The target is toxin Doc from Corynebacterium.

Target sequence: MSNRYCLAPDVVIRANATLLCALPGDNVLDRGKLEGALANPLQTFGSDYLYASPIERAAALLAGVCKAHAFIDANKRTAWLTTVSYMQETGFNLQQVPPIAAADFVVEVATQGGRDLEPISRQLAQWLC

Starting minibinder sequence: MSEEERRERRDKKEVKKRLKELKKELEKSKDPKEREEIIDHMEFILALFILAYGGELSLNDIN

Predicted starting complex, target first:
């Protein structure tokens, strides 16, 4: 199967629905923005990925889902869980990150105006097992 | 007590401290948008703590 998305959109939608105790579908404000955020990290330029490593793609994924506002609620939680899941799927396991550290980090990612992913990927790399 | 239980107690203490700091910022803030962002930040910290440990902690526990 083609890897069009970092994770299948329906998987992410169901994860968010579980967090909200809602029916899948009822929790989605903009499916197109979610799909874009899940596809963008896998974008290519020519025959090469724009983001060369899974960690760089994870950083793009985190920022993308945070800023997409695709869900009625829990967008930052969903972004974090999606990113952790993608990293695990690609062979990169995070240590057990303290809740405050993860929360403050994701809030910073969500509120940054810039598009520089290097600090995000660096932090994720520092938390690898 | 297990290592995981010790980590949870330490993280819980740090979460309570961080939430008190944010509550003080909230009490000083007059901008409705800024206030909403602070509340969202506080709720997110709680959500990740609960996700990690499954314990009970709420904004009402912060004194």
């Amino acid at each position: 199967m083609s890897n069009r998305y970092c994770l299948a959109p329906d998987v992410v939608i169901r994860a968010n629905a579980t967090l909200l105790c809602a029916l899948p579908g009822d929790n989605v404000l903009d499916r197109g923005k979610l799909e874009g955020a899940l596809a963008n990290p896998l974008q290519t330029f020519g025959s090469d990925y724009l983001y060369a490593s899974p960690i760089e793609r994870a950083a793009a994924l985190l920022a993308g889902v945070c800023k997409a506002h695709a869900f009625i609620d829990a967008n930052k939680r969903t972004a974090w869980l999606t990113t952790v899941s993608y990293m695990q799927e690609t062979g990169f396991n995070l240590q057990q990150v303290p809740p405050i550290a993860a929360a403050d980090f994701v809030v910073e990612v969500a509120t940054q105006g810039g598009r520089d992913l290097e600090p995000i990927s660096r932090q994720l790399a520092q938390w690898l097992c | 007590m297990s290592e995981e239980e010790r980590r949870e107690r330490r993280d819980k203490k740090e979460v309570k401290k961080r939430l008190k700091e944010l509550k003080k910022e909230l009490e000083k803030s007059k901008d409705p948008k800024e206030r909403e962002e602070i509340i969202d930040h506080m709720e997110f910290i709680l959500a990740l703590f609960i996700l990690a440990y499954g314990g009970e902690l709420s904004l009402n526990d912060i004194n």

All the structures and outcomes described here are predictions from models, and none has been checked by experiment.

The first step made two changes to the binder, D40->Y and F44->W, and the result ranked far worse than the starting design. D40 had formed a salt bridge with target K76, while F44 had rested against target K76, R77, A103, V106 and V107. The variant could not be placed reliably on the target, so there were no new contacts to inspect. Losing the charge pair and enlarging a ring in the middle of the interface were both plausible causes, but this step could not separate them.

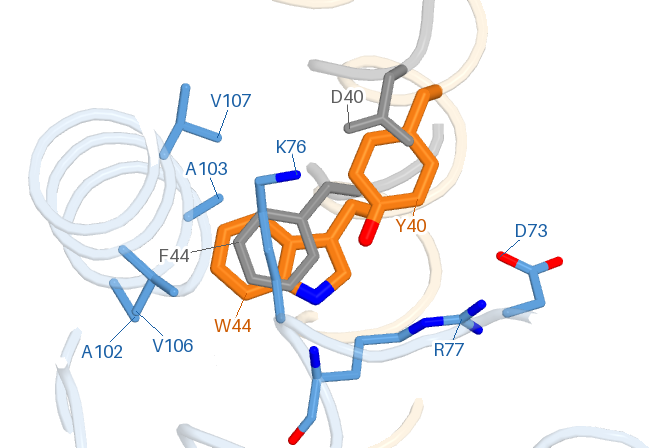
Binder changes F44->W and D40->Y, with old side chains in gray, new ones in orange, and target residues including K76, R77, A103 and V107 in blue. The close-ups each come from a single predicted structure, whose polar contacts are dashed; the discussion ignores those that don't recur across predictions.

Next came F44->L together with L51->M, both in the binder's second helix. This design ranked far better and became the running best. L44 kept the contacts with target K76, R77, A103 and V106 and gave up the one with V107, and M51 lay against target L81 just as the leucine had. A smaller, nonaromatic side chain may have fitted more comfortably at 44, or flexible methionine may have adapted better at 51. Neither could take the credit alone, and both were carried forward.

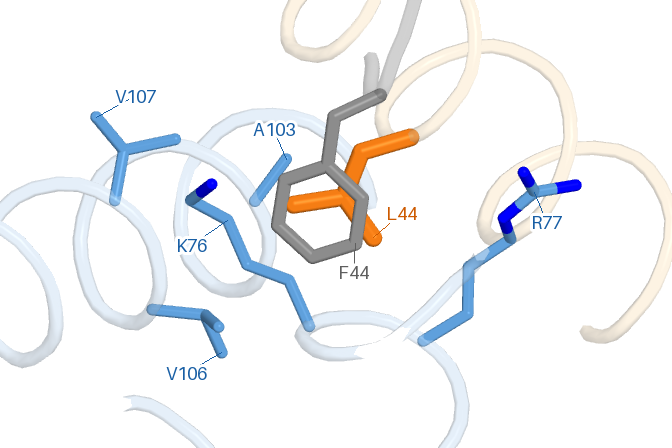
The binder's F44->L change beside target K76, R77, A103, V106 and V107.

With L48->Y, the design ranked far worse than the running best. Binder L48 had sat in a hydrophobic patch formed by target W80, P99, A102 and A103. Tyrosine kept those partners, reached target R77 and V106, and made a hydrogen bond to the backbone of target K76. The added contacts did not help, perhaps because a long, rigid ring with a polar tip was hard to accommodate where leucine had fitted.

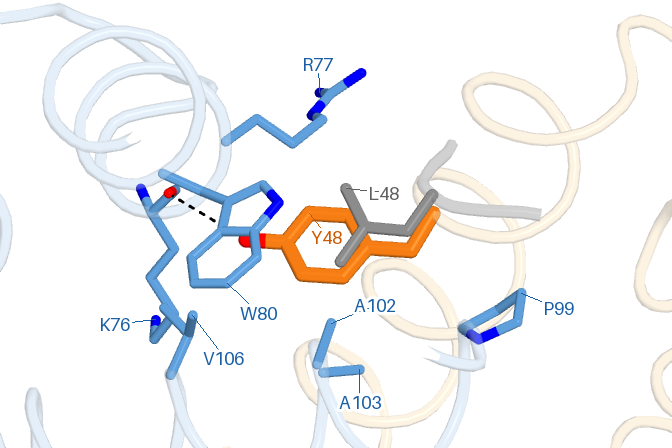
Binder L48->Y among target K76, R77, W80, P99, A102, A103 and V106.

Combining L44->W with A52->Q also ranked far worse. Beforehand, binder L44 had nestled against target K76, R77, A103 and V106, and binder A52 had only grazed target Q96 and P99. Afterwards, no trustworthy arrangement of the complex emerged. Tryptophan at 44 had now appeared in both designs with this problem, which cast suspicion on its bulk, although it had a companion change each time.

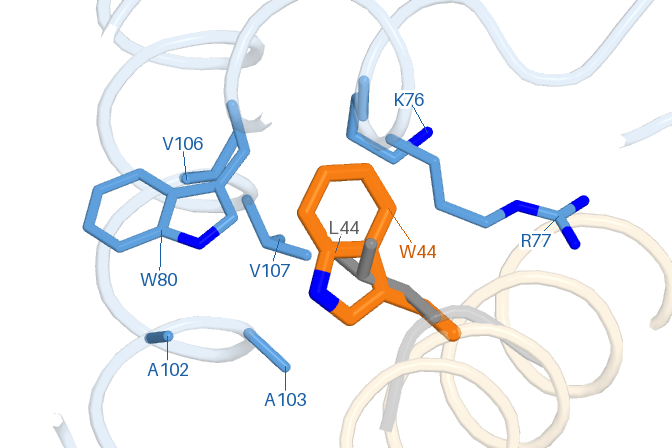
Binder L44->W, with target residues including K76, R77, W80, A103 and V106.

The conservative change Y53->F ranked worse. Both rings, at the end of the binder's second helix, lay against target P99, so the contacts did not explain the drop. The tyrosine hydroxyl may have suited a partly exposed position, but no hydrogen bond from it to the target was seen.

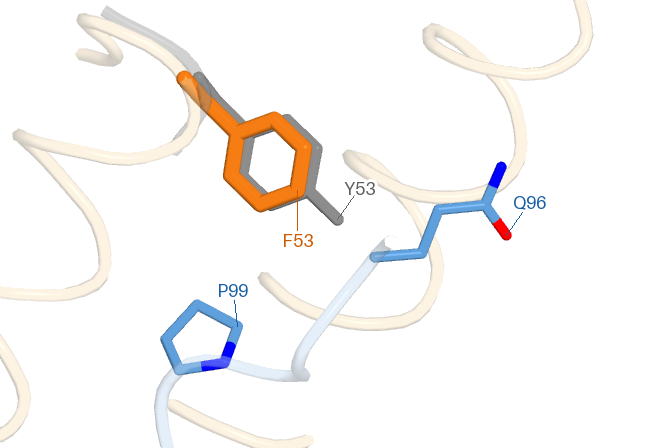
Binder Y53->F next to target Q96 and P99.

In the binder's first helix, R7->T left the ranking essentially unchanged. The arginine had made a hydrogen bond to target Q96, whereas the much shorter threonine had no consistent contact with the target. That bond apparently contributed little, as is common for exposed polar contacts that compete with water. The running best kept R7.

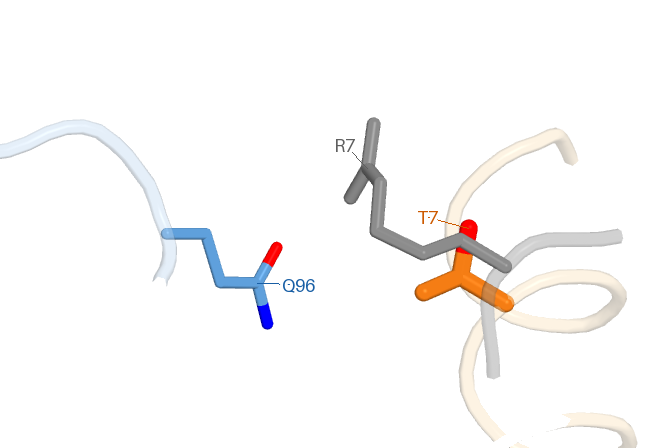
Binder R7->T with target Q96.

One turn along the same helix, D11->F ranked worse. The aspartate had touched target P98 and P99, and phenylalanine touched those as well as V97. Elsewhere, however, binder L48 lost its contact with target P99. One reading was that the large ring gained some surface at the edge while disturbing the fit of a more central residue.

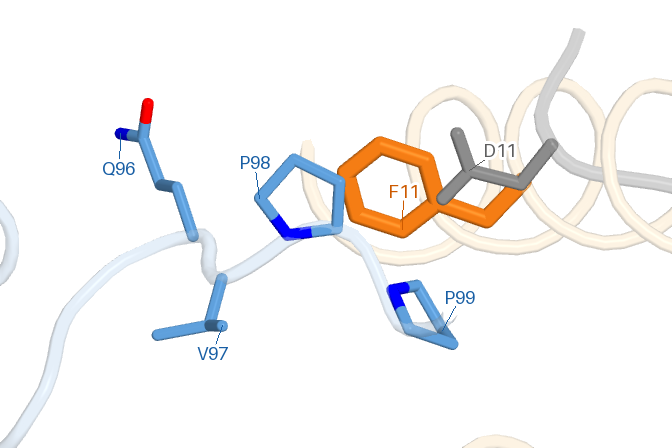
Binder D11->F alongside target Q96, V97, P98 and P99.

The following step, L48->D, ranked worse than the running best. Aspartate still touched target P99 and made a hydrogen bond to the backbone of target A103, but leucine's packing against W80, A102 and A103 was gone. Nearby, the backbone of binder A52 gained a hydrogen bond to target Q96, and binder Y53 traded target P99 for Q96. The new bonds probably could not repay the cost of putting a charge in a nonpolar patch, though the setback was smaller than with tyrosine.

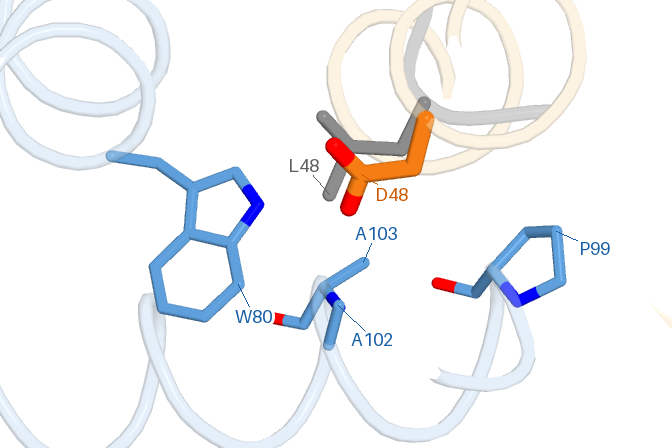
Binder L48->D with target W80, P99, A102 and A103.

Changing Y53->I gave another design that ranked worse. Unlike tyrosine, which had leaned on target P99, isoleucine found no lasting partner on the target, and binder D11 lost its P99 contact too. Binder L59 picked up contacts with target L7, A15 and S85, but these did not make up the difference. Aromatic rings often pack well on proline, which may have been part of the reason, although the phenylalanine result showed that a ring alone did not match tyrosine.

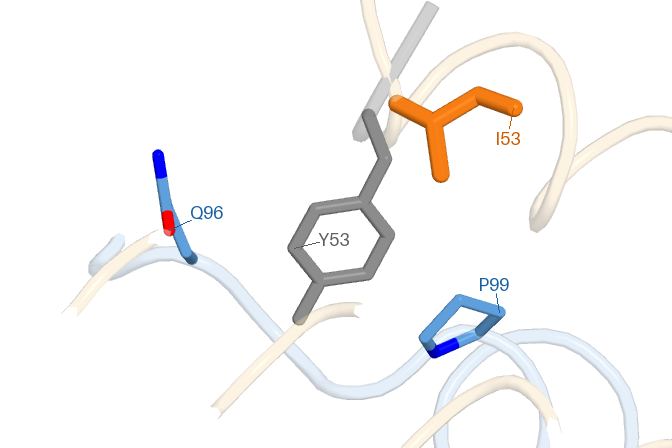
Binder Y53->I shown with target Q96 and P99.

D40->E ranked about level with the running best. The binder's aspartate had paired with target K76 while lying close to the like charge of target D73. Glutamate kept the salt bridge without that close approach. Easing the apparent repulsion brought no clear benefit, so either acid seemed adequate, and D40 stayed.

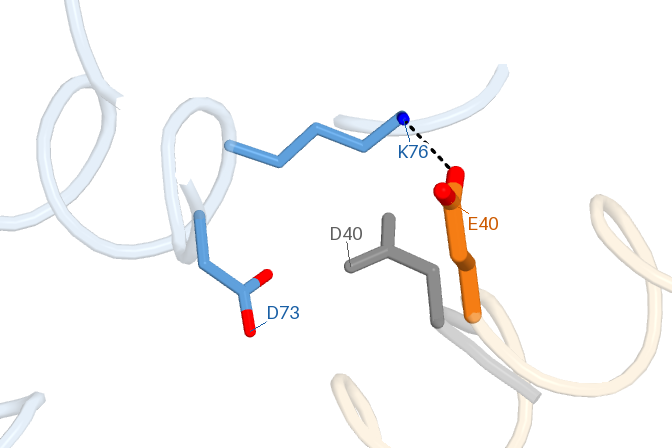
Binder D40->E near target D73 and K76.

On its own, L44->Y ranked far worse. Leucine's packing against target K76, R77, A103 and V106 gave way to a complex that could not be modelled with confidence. This time the damage could be assigned to binder position 44. Together with the tryptophan designs, it suggested a site with limited room, where the original phenylalanine could still be seated but an added hydroxyl or a second ring was poorly tolerated.

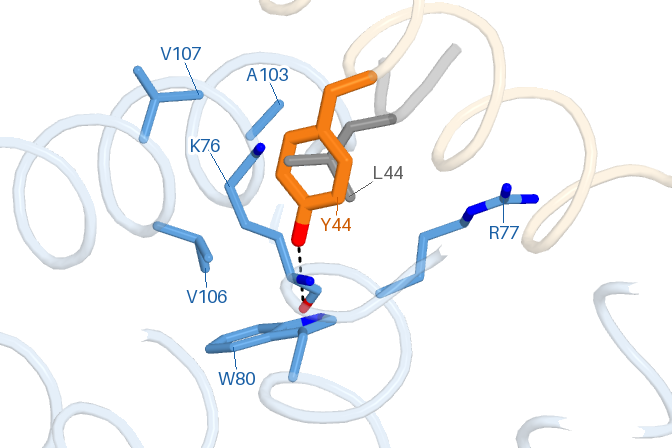
Binder L44->Y among target K76, R77, W80, A103, V106 and V107.

A52->Q, now made alone, ranked better and joined the running best. Where alanine had scarcely reached target Q96 and P99, glutamine packed against P99. Its longer side chain presumably spanned the gap to this part of the target while offering a polar end suited to the rim of the interface. The result also pointed to tryptophan as the problem in the earlier pairing with L44->W, a case of a harmful change hiding a helpful one.

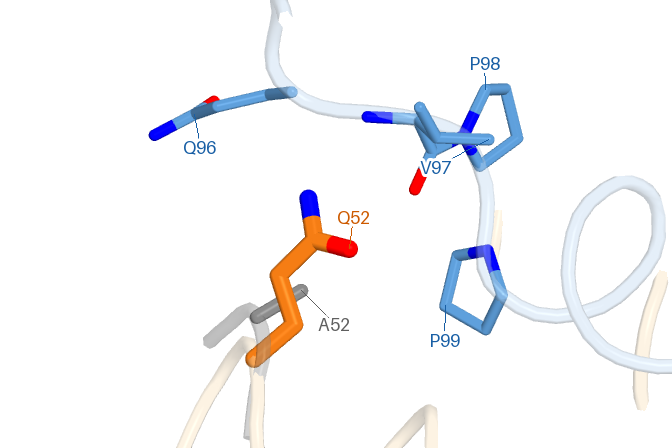
Binder A52->Q beside target Q96, V97, P98 and P99.

The pair L48->Y and Y53->M ranked far worse than the new running best. Binder L48 had contacted target W80, P99, A102 and A103, and binder Y53 had shared P99. With both replaced, the binder's position on the target became uncertain. Tyrosine at 48 had already done badly alone and was the likelier cause, while the effect of methionine at 53 remained unknown.

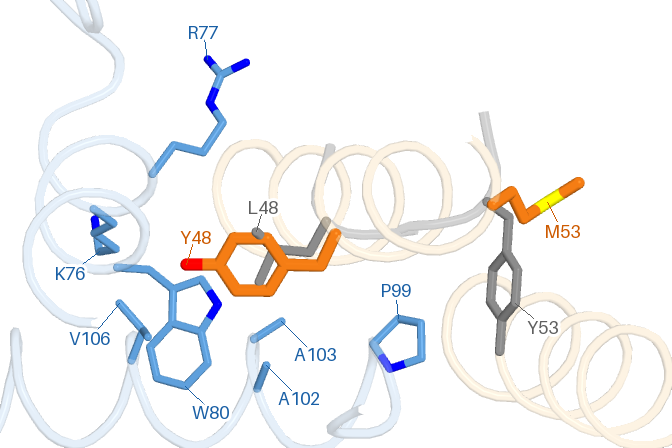
Binder L48->Y and Y53->M, with target residues including W80, P99, A102 and A103.

With A47->M the design ranked better, and this change was carried forward. Alanine had touched only target R77, but methionine reached W80 and L81 as well. Binder D40 and E43 also both gained salt bridges to target R77, with E43 packing against it too, while binder Q52 and Y53 lost their contacts with target P99. The likely explanation was that a long, flexible, nonpolar side chain covered hydrophobic surface beyond alanine's reach, possibly helped by the new charge pairs.

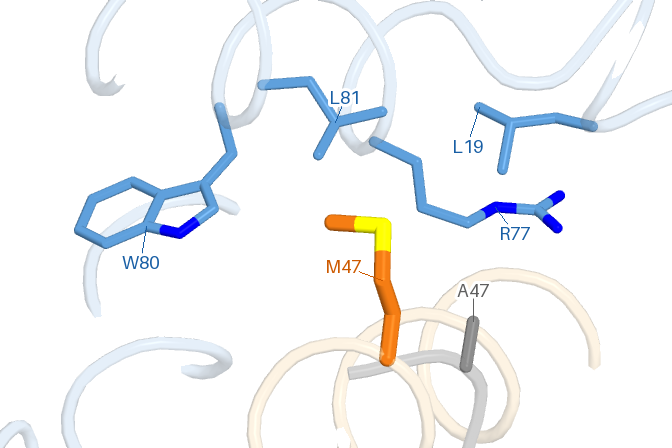
Binder A47->M with target L19, R77, W80 and L81.

Back in the first helix, V15->N ranked far worse. Valine had packed against target I100, whereas asparagine only brushed P99 and I100. A hydrogen bond that binder Q52 made to the backbone of target V97 in the running best also disappeared. A polar amide is a poor partner for isoleucine, and the size of the drop suggested that this small hydrophobic contact helped to seat the binder as a whole.

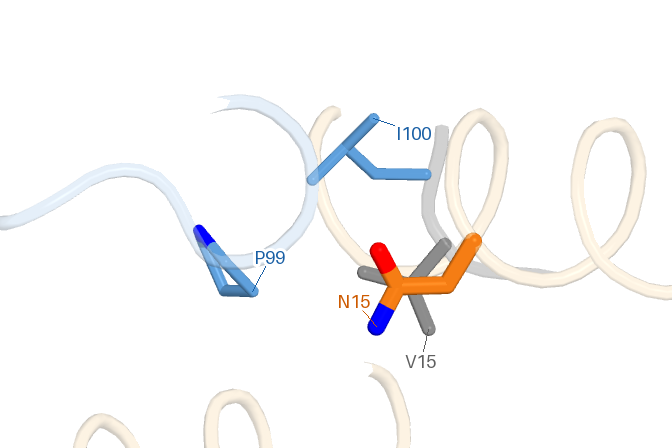
Binder V15->N next to target P99 and I100.

Shortening an acid with E43->D made no real difference to the ranking. Like glutamate, aspartate lay against target R77 and formed a salt bridge with it. Side-chain length seemed unimportant here with the charge preserved, and the running best retained E43.

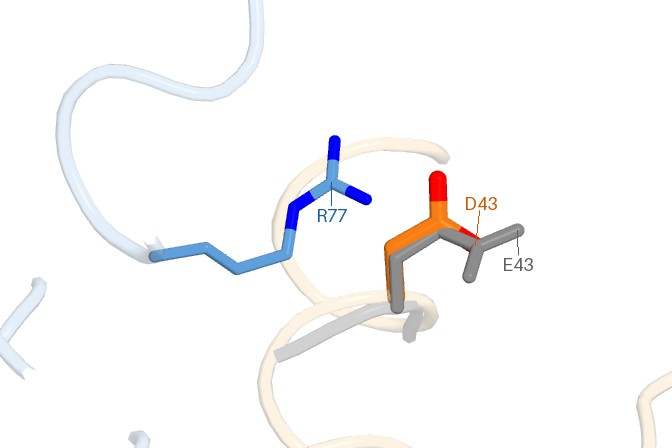
Binder E43->D with target R77.

The step M47->S ranked worse. Serine touched target R77 and made a hydrogen bond to it, but no longer reached W80 or L81. Binder D40 lost its salt bridge to target R77, binder E43 its packing there, and binder R7 its contact with target Q96, while binder Q52 regained target P99. Much of what methionine had brought was thus undone, which supported the idea that position 47 needed nonpolar reach more than a hydrogen bond.

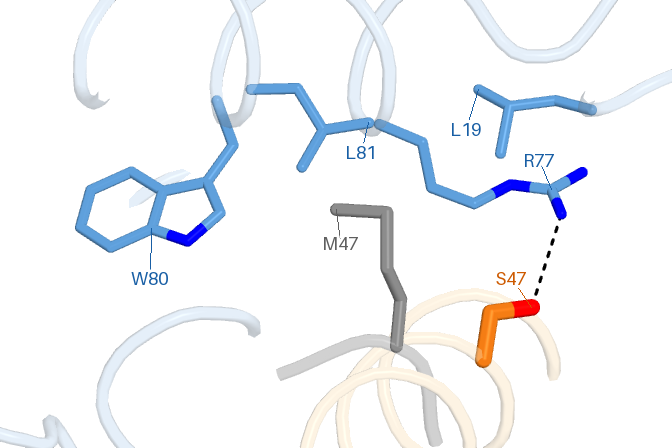
Binder M47->S with target L19, R77, W80 and L81.

H41->L ranked about the same as the running best and was not adopted. Histidine had made a hydrogen bond to target D104 and rested on V107, while leucine made only glancing contact with target A103 and V107. The salt bridge between binder R18 and target D104 was lost as well. Since both polar links to D104 went without a clear penalty, they appeared to be dispensable.

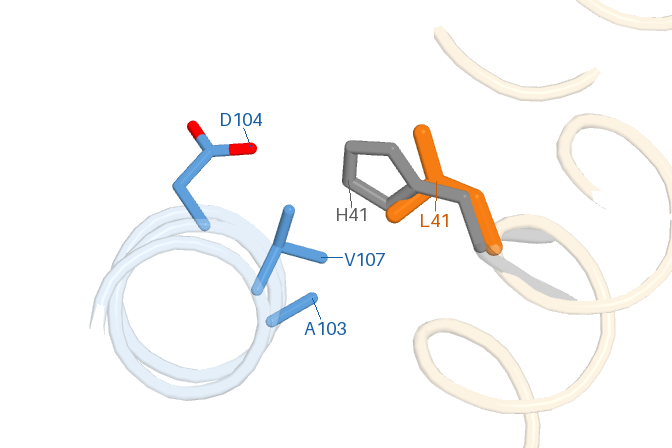
Binder H41->L near target A103, D104 and V107.

The best design overall was the one reached with A47->M, carrying F44->L, A47->M, L51->M and A52->Q. It ranked far better than the starting design, and its interface was predicted with confidence.

Final minibinder sequence: MSEEERRERRDKKEVKKRLKELKKELEKSKDPKEREEIIDHMELILMLFIMQYGGELSLNDIN

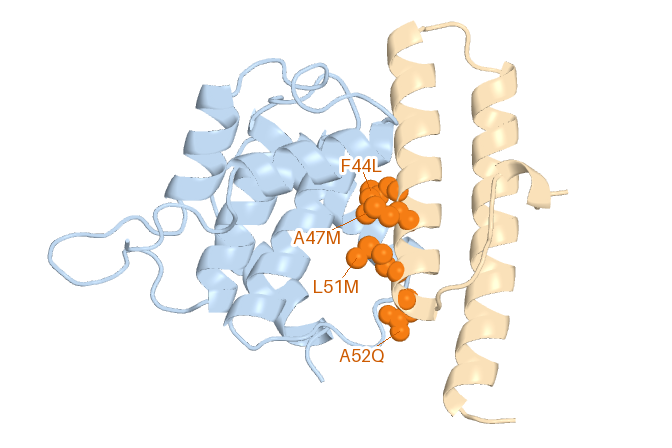
The whole final complex, with the target in pale blue, the binder in pale orange, and side chains that differ from the start as orange spheres.

For this target, the predictions favored a binder helix with a nonpolar, nonaromatic center. Leucine at binder position 44 met target R77, A103 and V106, and leucine at 48 met target W80, P99, A102 and A103. Methionines at 47 and 51 covered target W80 and L81, although only the benefit at 47 was isolated. From the other helix, valine at 15 supplied a hydrophobic contact with target I100 that asparagine could not replace.

Around that center, the predictions preferred glutamine to alanine at binder position 52, where it finally lay against target Q96 and made a hydrogen bond to the backbone of V97. They also preferred tyrosine to phenylalanine or isoleucine at 53, though its contact with target P99 was absent from the final model. Acids at binder positions 40 and 43 complemented the positive patch of target K76 and R77, with aspartate and glutamate doing about equally well, and binder R7 and H41 each tolerated the replacement tried.

The choices to avoid in the binder, by these predictions, were tyrosine and probably tryptophan at 44, tyrosine or aspartate at 48, phenylalanine at 11, asparagine at 15, and a short side chain at 47. Well-fitted nonpolar side chains in the center ranked better than replacements that added hydrogen bonds there.